# A minibinder against ribonuclease VapC

The target is ribonuclease VapC from Myxococcota.

Target sequence: MIEFLDSSALVKRYVPEPGSALIRRLCASGEIAVSRVVFAEVAAAVARASREGGLTDDDRDRVLDQLADDVDAFQTIELRRAVVEATRPLVTRHPLRGYDAVQLASAMAIQGRGRSLRFWSADSRLVAAARSEGLRAQIPA

Starting binder sequence: KKLTREEKVEEIDREAAILFERQAKLEAEVKTSAEAGDTEKYKIAKKKLIEVKRALVKLAIKSFPYEKEDAAEDAAQ

All structures and binding effects described here are computer predictions, not measurements.

## Binder positions 61 and 20

Round 1 tries I61L on the template, the best design so far, which at this point is the starting binder. Against the target, the variant is predicted to perform on par with the template. Ile61, on binder helix 2, rests against target Asp59, Arg62 and Val63, and leucine reaches the same residues. Binder Lys58 also comes near the like-charged target Arg62. Either branched aliphatic side chain appears to fit, and Ile61 stays.

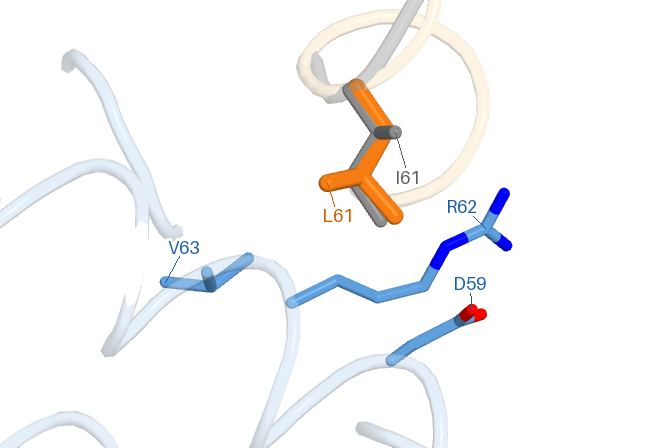
I61L beside target Asp59, Arg62 and Val63, with the old side chain in gray, the new one in orange and target residues in blue. These views use one predicted model apiece and draw its polar contacts as dashes; the description keeps to bonds found in a majority of the models.

Round 2 makes I12M/F20Q, both on binder helix 1. Engagement of the target is predicted to wane. Ile12 grazes target Arg24, while methionine finds no lasting contact. Phe20 lies across the target loop of Pro16, Glu17 and Pro18, and glutamine trades that packing for a hydrogen bond to the Glu17 backbone. Losing nonpolar cover over a proline-rich loop may be the cost, but the two mutations are not separated. Neither is kept.

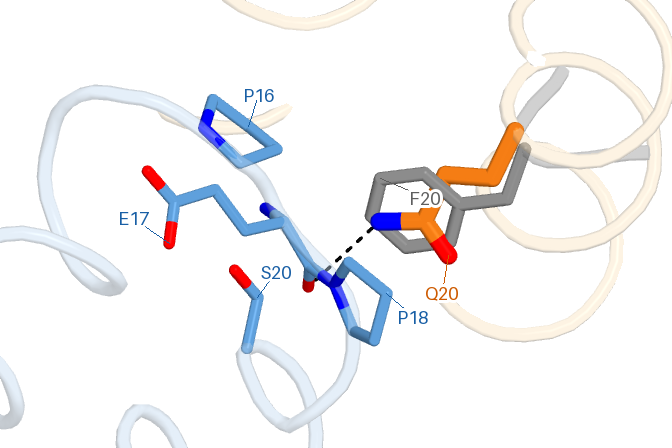
F20Q with target Pro16, Glu17, Pro18 and Ser20.

In round 3, the call for F20L/K48E is that predicted binding is up. Binder Leu20 packs against only Glu17 of the target loop, and position 48, on helix 2, has no stable target contact as lysine or glutamate. The contacts do not explain the gain. Leucine may sit more comfortably, or the added negative charge may suit an arginine-rich site. Both mutations enter the template.

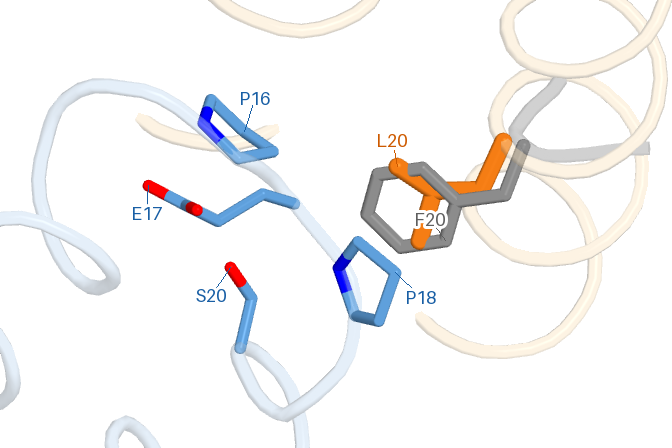
F20L with target Pro16, Glu17, Pro18 and Ser20.

## Around target Arg24 and Arg62

Round 4 tests E10D/A60Q. Should these mutations be made, recognition of the target is expected to deteriorate. On helix 1, binder Asp10 turns a glancing contact with target Arg25 into a salt bridge. On helix 2, Gln60 keeps alanine's contact with target Pro16, leans on target Arg13, and hydrogen-bonds to the Arg13 backbone and to target Arg24. However, a backbone hydrogen bond between binder Arg54 and target Gly54 disappears. The longer side chain may nudge the helix out of place, though neither mutation is tested alone. The template stands.

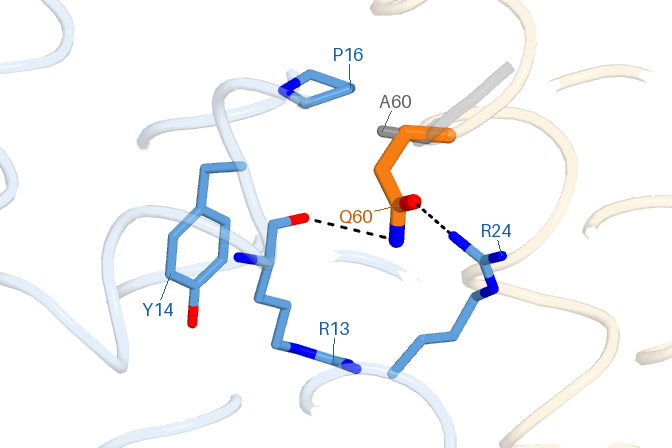
A60Q among target Arg13, Tyr14, Pro16 and Arg24.

In round 5, modelling of A16S against the target places it level with the template. This helix 1 position only brushes target Arg24, whether it holds alanine or serine. The added hydroxyl seems to find nothing to do, and Ala16 remains.

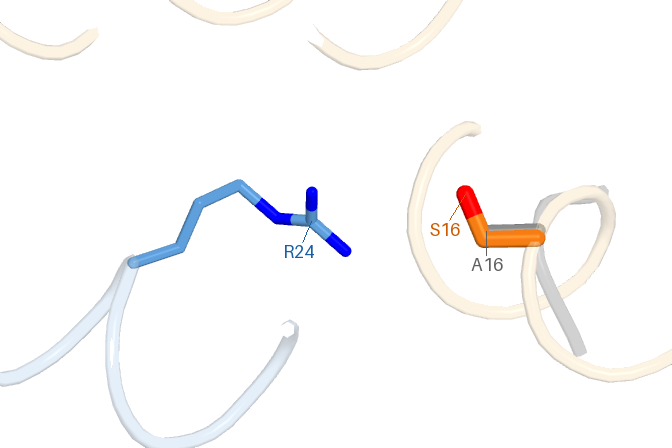
A16S near target Arg24.

Round 6 tries I61H. Against the target, the variant is predicted to perform worse than the template. Histidine retains the contact with target Arg62 but gives up Asp59 and Val63. Binder Lys58 now packs against Asp59, and binder Arg54 loses its backbone bond to target Gly54. A flat, polar ring probably fills this spot less well than a branched hydrocarbon, and the mutation is dropped.

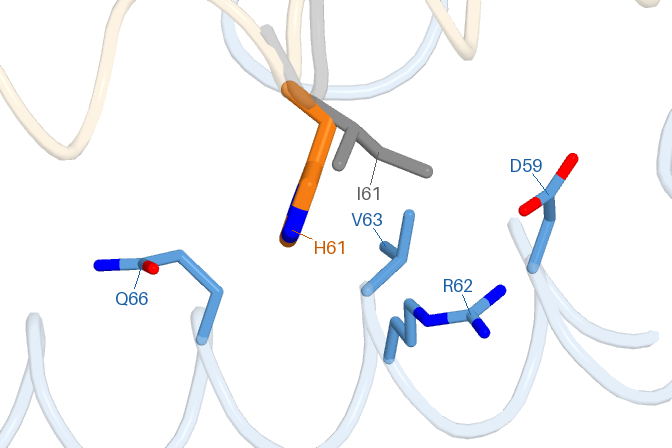
I61H with target Asp59, Arg62, Val63 and Gln66.

Round 7 makes E10D/S63R. Modelled engagement of the target wanes sharply. Binder Ser63, on helix 2, only skims target Arg24, whereas arginine presses against it and brings two positive charges together. Binder Asp10 has no lasting contact this time. The salt bridge from binder Asp13 to target Arg25 is lost, as is the packing of binder Arg54 against target Thr56. Charge repulsion is a plausible cause, although E10D may contribute. Both are discarded.

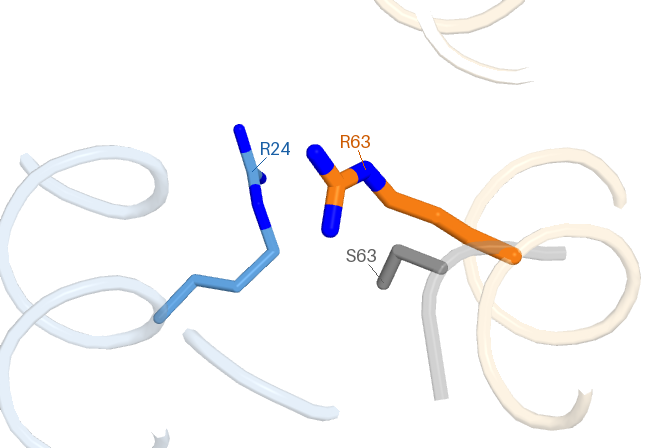
S63R near target Arg24.

In round 8, the call for I61Y is that predicted binding is down. Like histidine, tyrosine touches target Arg62 and loses Asp59 and Val63, while binder Lys58 settles against Asp59. Both rings fall short where leucine holds level, which suggests that this patch of target helix prefers an aliphatic shape. Ile61 stays.

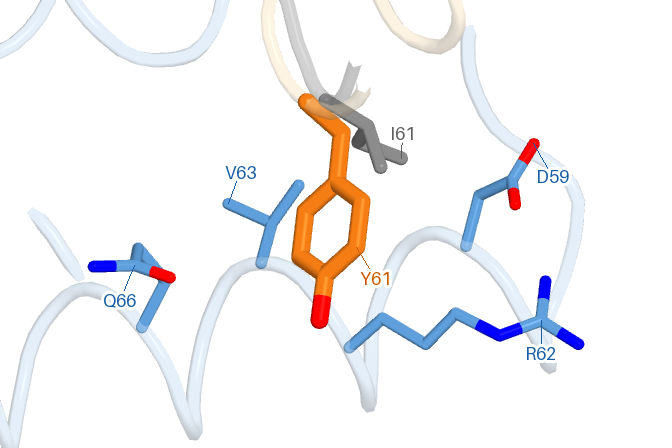
I61Y with target Asp59, Arg62, Val63 and Gln66.

Round 9 tests P65D. Should it be made, recognition of the target is expected to improve. Binder Pro65, on helix 2, has no stable target contact, but aspartate forms a salt bridge with target Arg62. Binder Ile12 also comes to rest against target Arg24. The new charge pair is the likely benefit, and removing a proline may ease the helix too. The backbone bond from binder Arg54 to target Gly54 is lost here as well, so it appears dispensable. P65D joins F20L/K48E in the template.

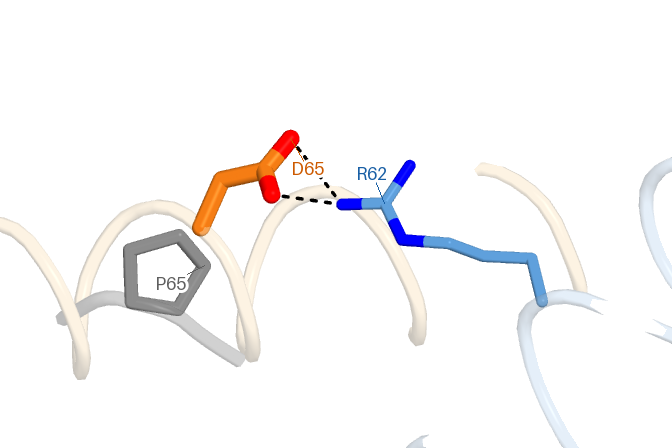
P65D near target Arg62.

## The target's helical arginines and Gly53–Thr56 loop

In round 10, modelling of D13E/R54Q places it below the template. On binder helix 1, Glu13 keeps aspartate's salt bridges to target Arg24 and Arg25. On helix 2, Gln54 keeps arginine's hydrogen bond to the target Gly53 backbone and its packing against Gly54, regains the Gly54 backbone bond, and loses Thr56. Binder Ile12 slips off Arg24. The longer acid might shift helix 1, but this round alone cannot assign the loss. Neither mutation is kept.

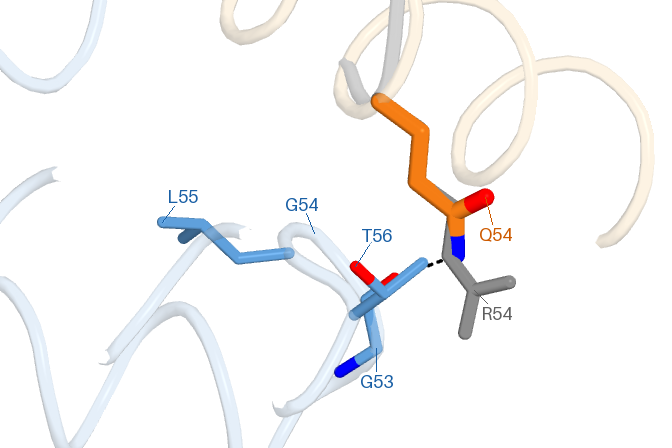
R54Q beside target Gly53, Gly54, Leu55 and Thr56.

Round 11 repeats I61L on the current template. Against the target, the variant is again predicted to perform on par. Leucine preserves the packing against target Asp59, Arg62 and Val63, so the two isomers look interchangeable in this background too. The template keeps isoleucine.

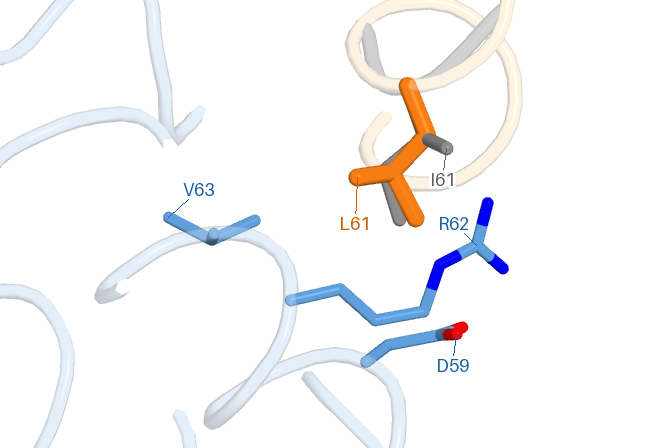
I61L with target Asp59, Arg62 and Val63.

Round 12 makes V9A/A16S on binder helix 1. Predicted engagement of the target persists essentially unchanged. Shortening Val9 removes a faint contact with target Arg25, and Ser16 grazes target Arg24 just as alanine does. Both positions seem peripheral, and neither mutation is adopted.

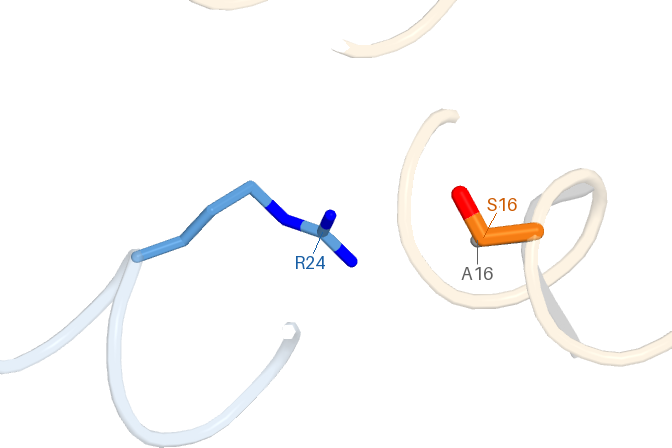
A16S beside target Arg24.

In round 13, the call for K53Q/R54Q is that predicted binding is flat. Binder position 53, on helix 2, only skims target Gly54 with either side chain. Binder Gln54 again exchanges packing against target Thr56 for a backbone bond to Gly54. This glycine-rich loop offers largely backbone, which may be why neither positive charge is needed. The template is unchanged.

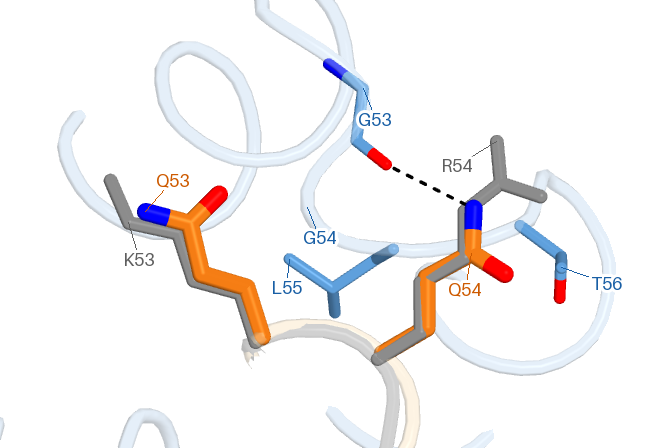
K53Q/R54Q beside target Gly53, Gly54, Leu55 and Thr56.

## The target loops at Pro16 and Gly54

Round 14 tests D13Y/L56R. Should these mutations be made, recognition of the target is expected to deteriorate severely. Binder Tyr13 lies against target Ser20, Ala21 and Arg24 but forfeits the salt bridges to Arg24 and Arg25. On helix 2, Arg56 replaces leucine's packing against target Pro16 with a hydrogen bond to its backbone and a salt bridge to target Glu17.

The effects spread. Binder Val9 meets target Arg24 as Ile12 leaves it, binder Lys53 pairs with target Glu52, and binder Arg54 stops packing against target Gly54 and Thr56. The new contacts apparently cannot repay the lost charge pairs and nonpolar packing, though each mutation's share is unknown. Both are discarded.

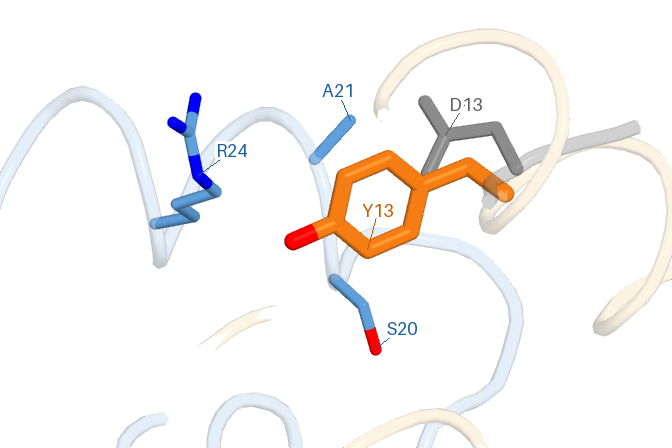
D13Y with target Ser20, Ala21 and Arg24, the old binder laid onto the new pose.

In round 15, modelling of A60G places it far below the template. The methyl group of binder Ala60 sits against target Pro16, and glycine leaves no lasting contact. Glycine also tends to destabilize helices, so both packing and helix stability may suffer. Together with the less clear-cut round 4, this suggests that alanine is about the size the site accommodates. Ala60 stays.

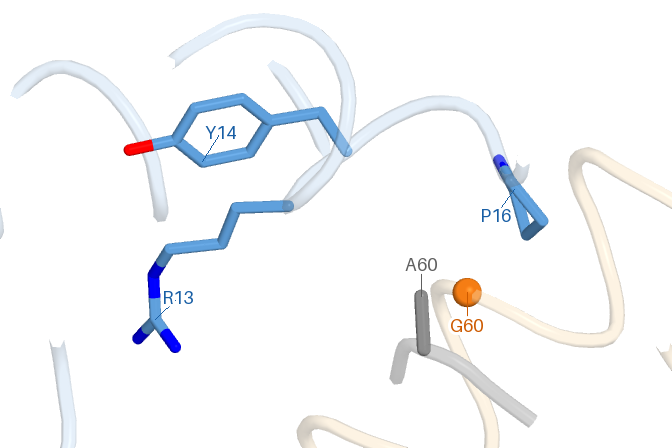
A60G with target Arg13, Tyr14 and Pro16.

Round 16 tries R54Q alone. Against the target, the variant is predicted to perform on par with the template. Glutamine holds target Gly53 and Gly54, and its extra backbone bond may offset the lost Thr56 contact. Because R54Q is neutral by itself, the decline in round 10 points to D13E, alone or in combination with it. Binder Arg54 is retained.

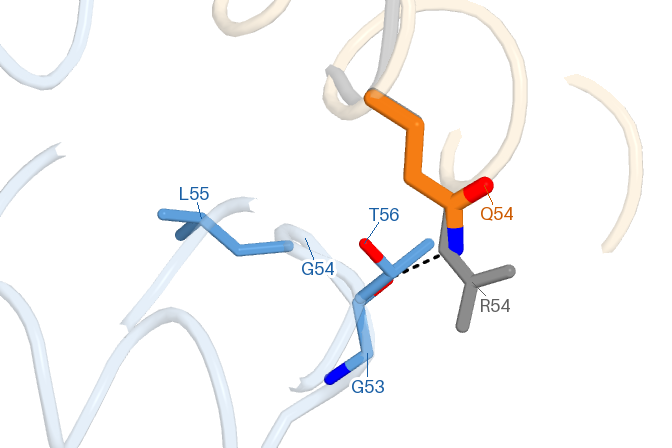
R54Q with target Gly53, Gly54, Leu55 and Thr56.

## The whole interface

The best design carries F20L/K48E/P65D. It is predicted to bind far better than the starting binder, and its interface is modelled with confidence.

Final binder sequence: KKLTREEKVEEIDREAAILLERQAKLEAEVKTSAEAGDTEKYKIAKKELIEVKRALVKLAIKSFDYEKEDAAEDAAQ

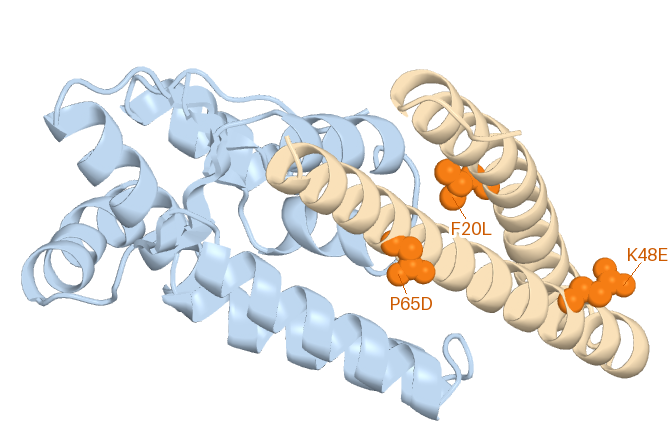
The final complex, with the target in pale blue, the binder in pale orange and the F20L/K48E/P65D side chains as orange spheres.

The predictions favor acidic side chains opposite the target's arginines. Binder Asp13 pairs with Arg24 and Arg25, Asp65 with Arg62, and Glu67 with Arg13. They also favor compact nonpolar packing, with binder Ala60 and Leu56 against target Pro16, and isoleucine or leucine at 61 against target Asp59, Arg62 and Val63. Binder Leu20 and Glu48 are favored as a pair, while arginine or glutamine at 54 serves to hydrogen-bond the target's glycine loop.

Binder Ile50, Val57 and Phe64 supply further packing, and Lys58 pairs with target Asp59, but like Glu67 these positions are never varied. Binder Lys68 lies near the like-charged target Arg62, with untested effect.

The predictions disfavor histidine or tyrosine at binder position 61 and glycine at 60. With less certainty, because the mutations come in pairs, they also argue against replacing Asp13, placing glutamine at 20 or 60, and putting arginine at 56 or 63.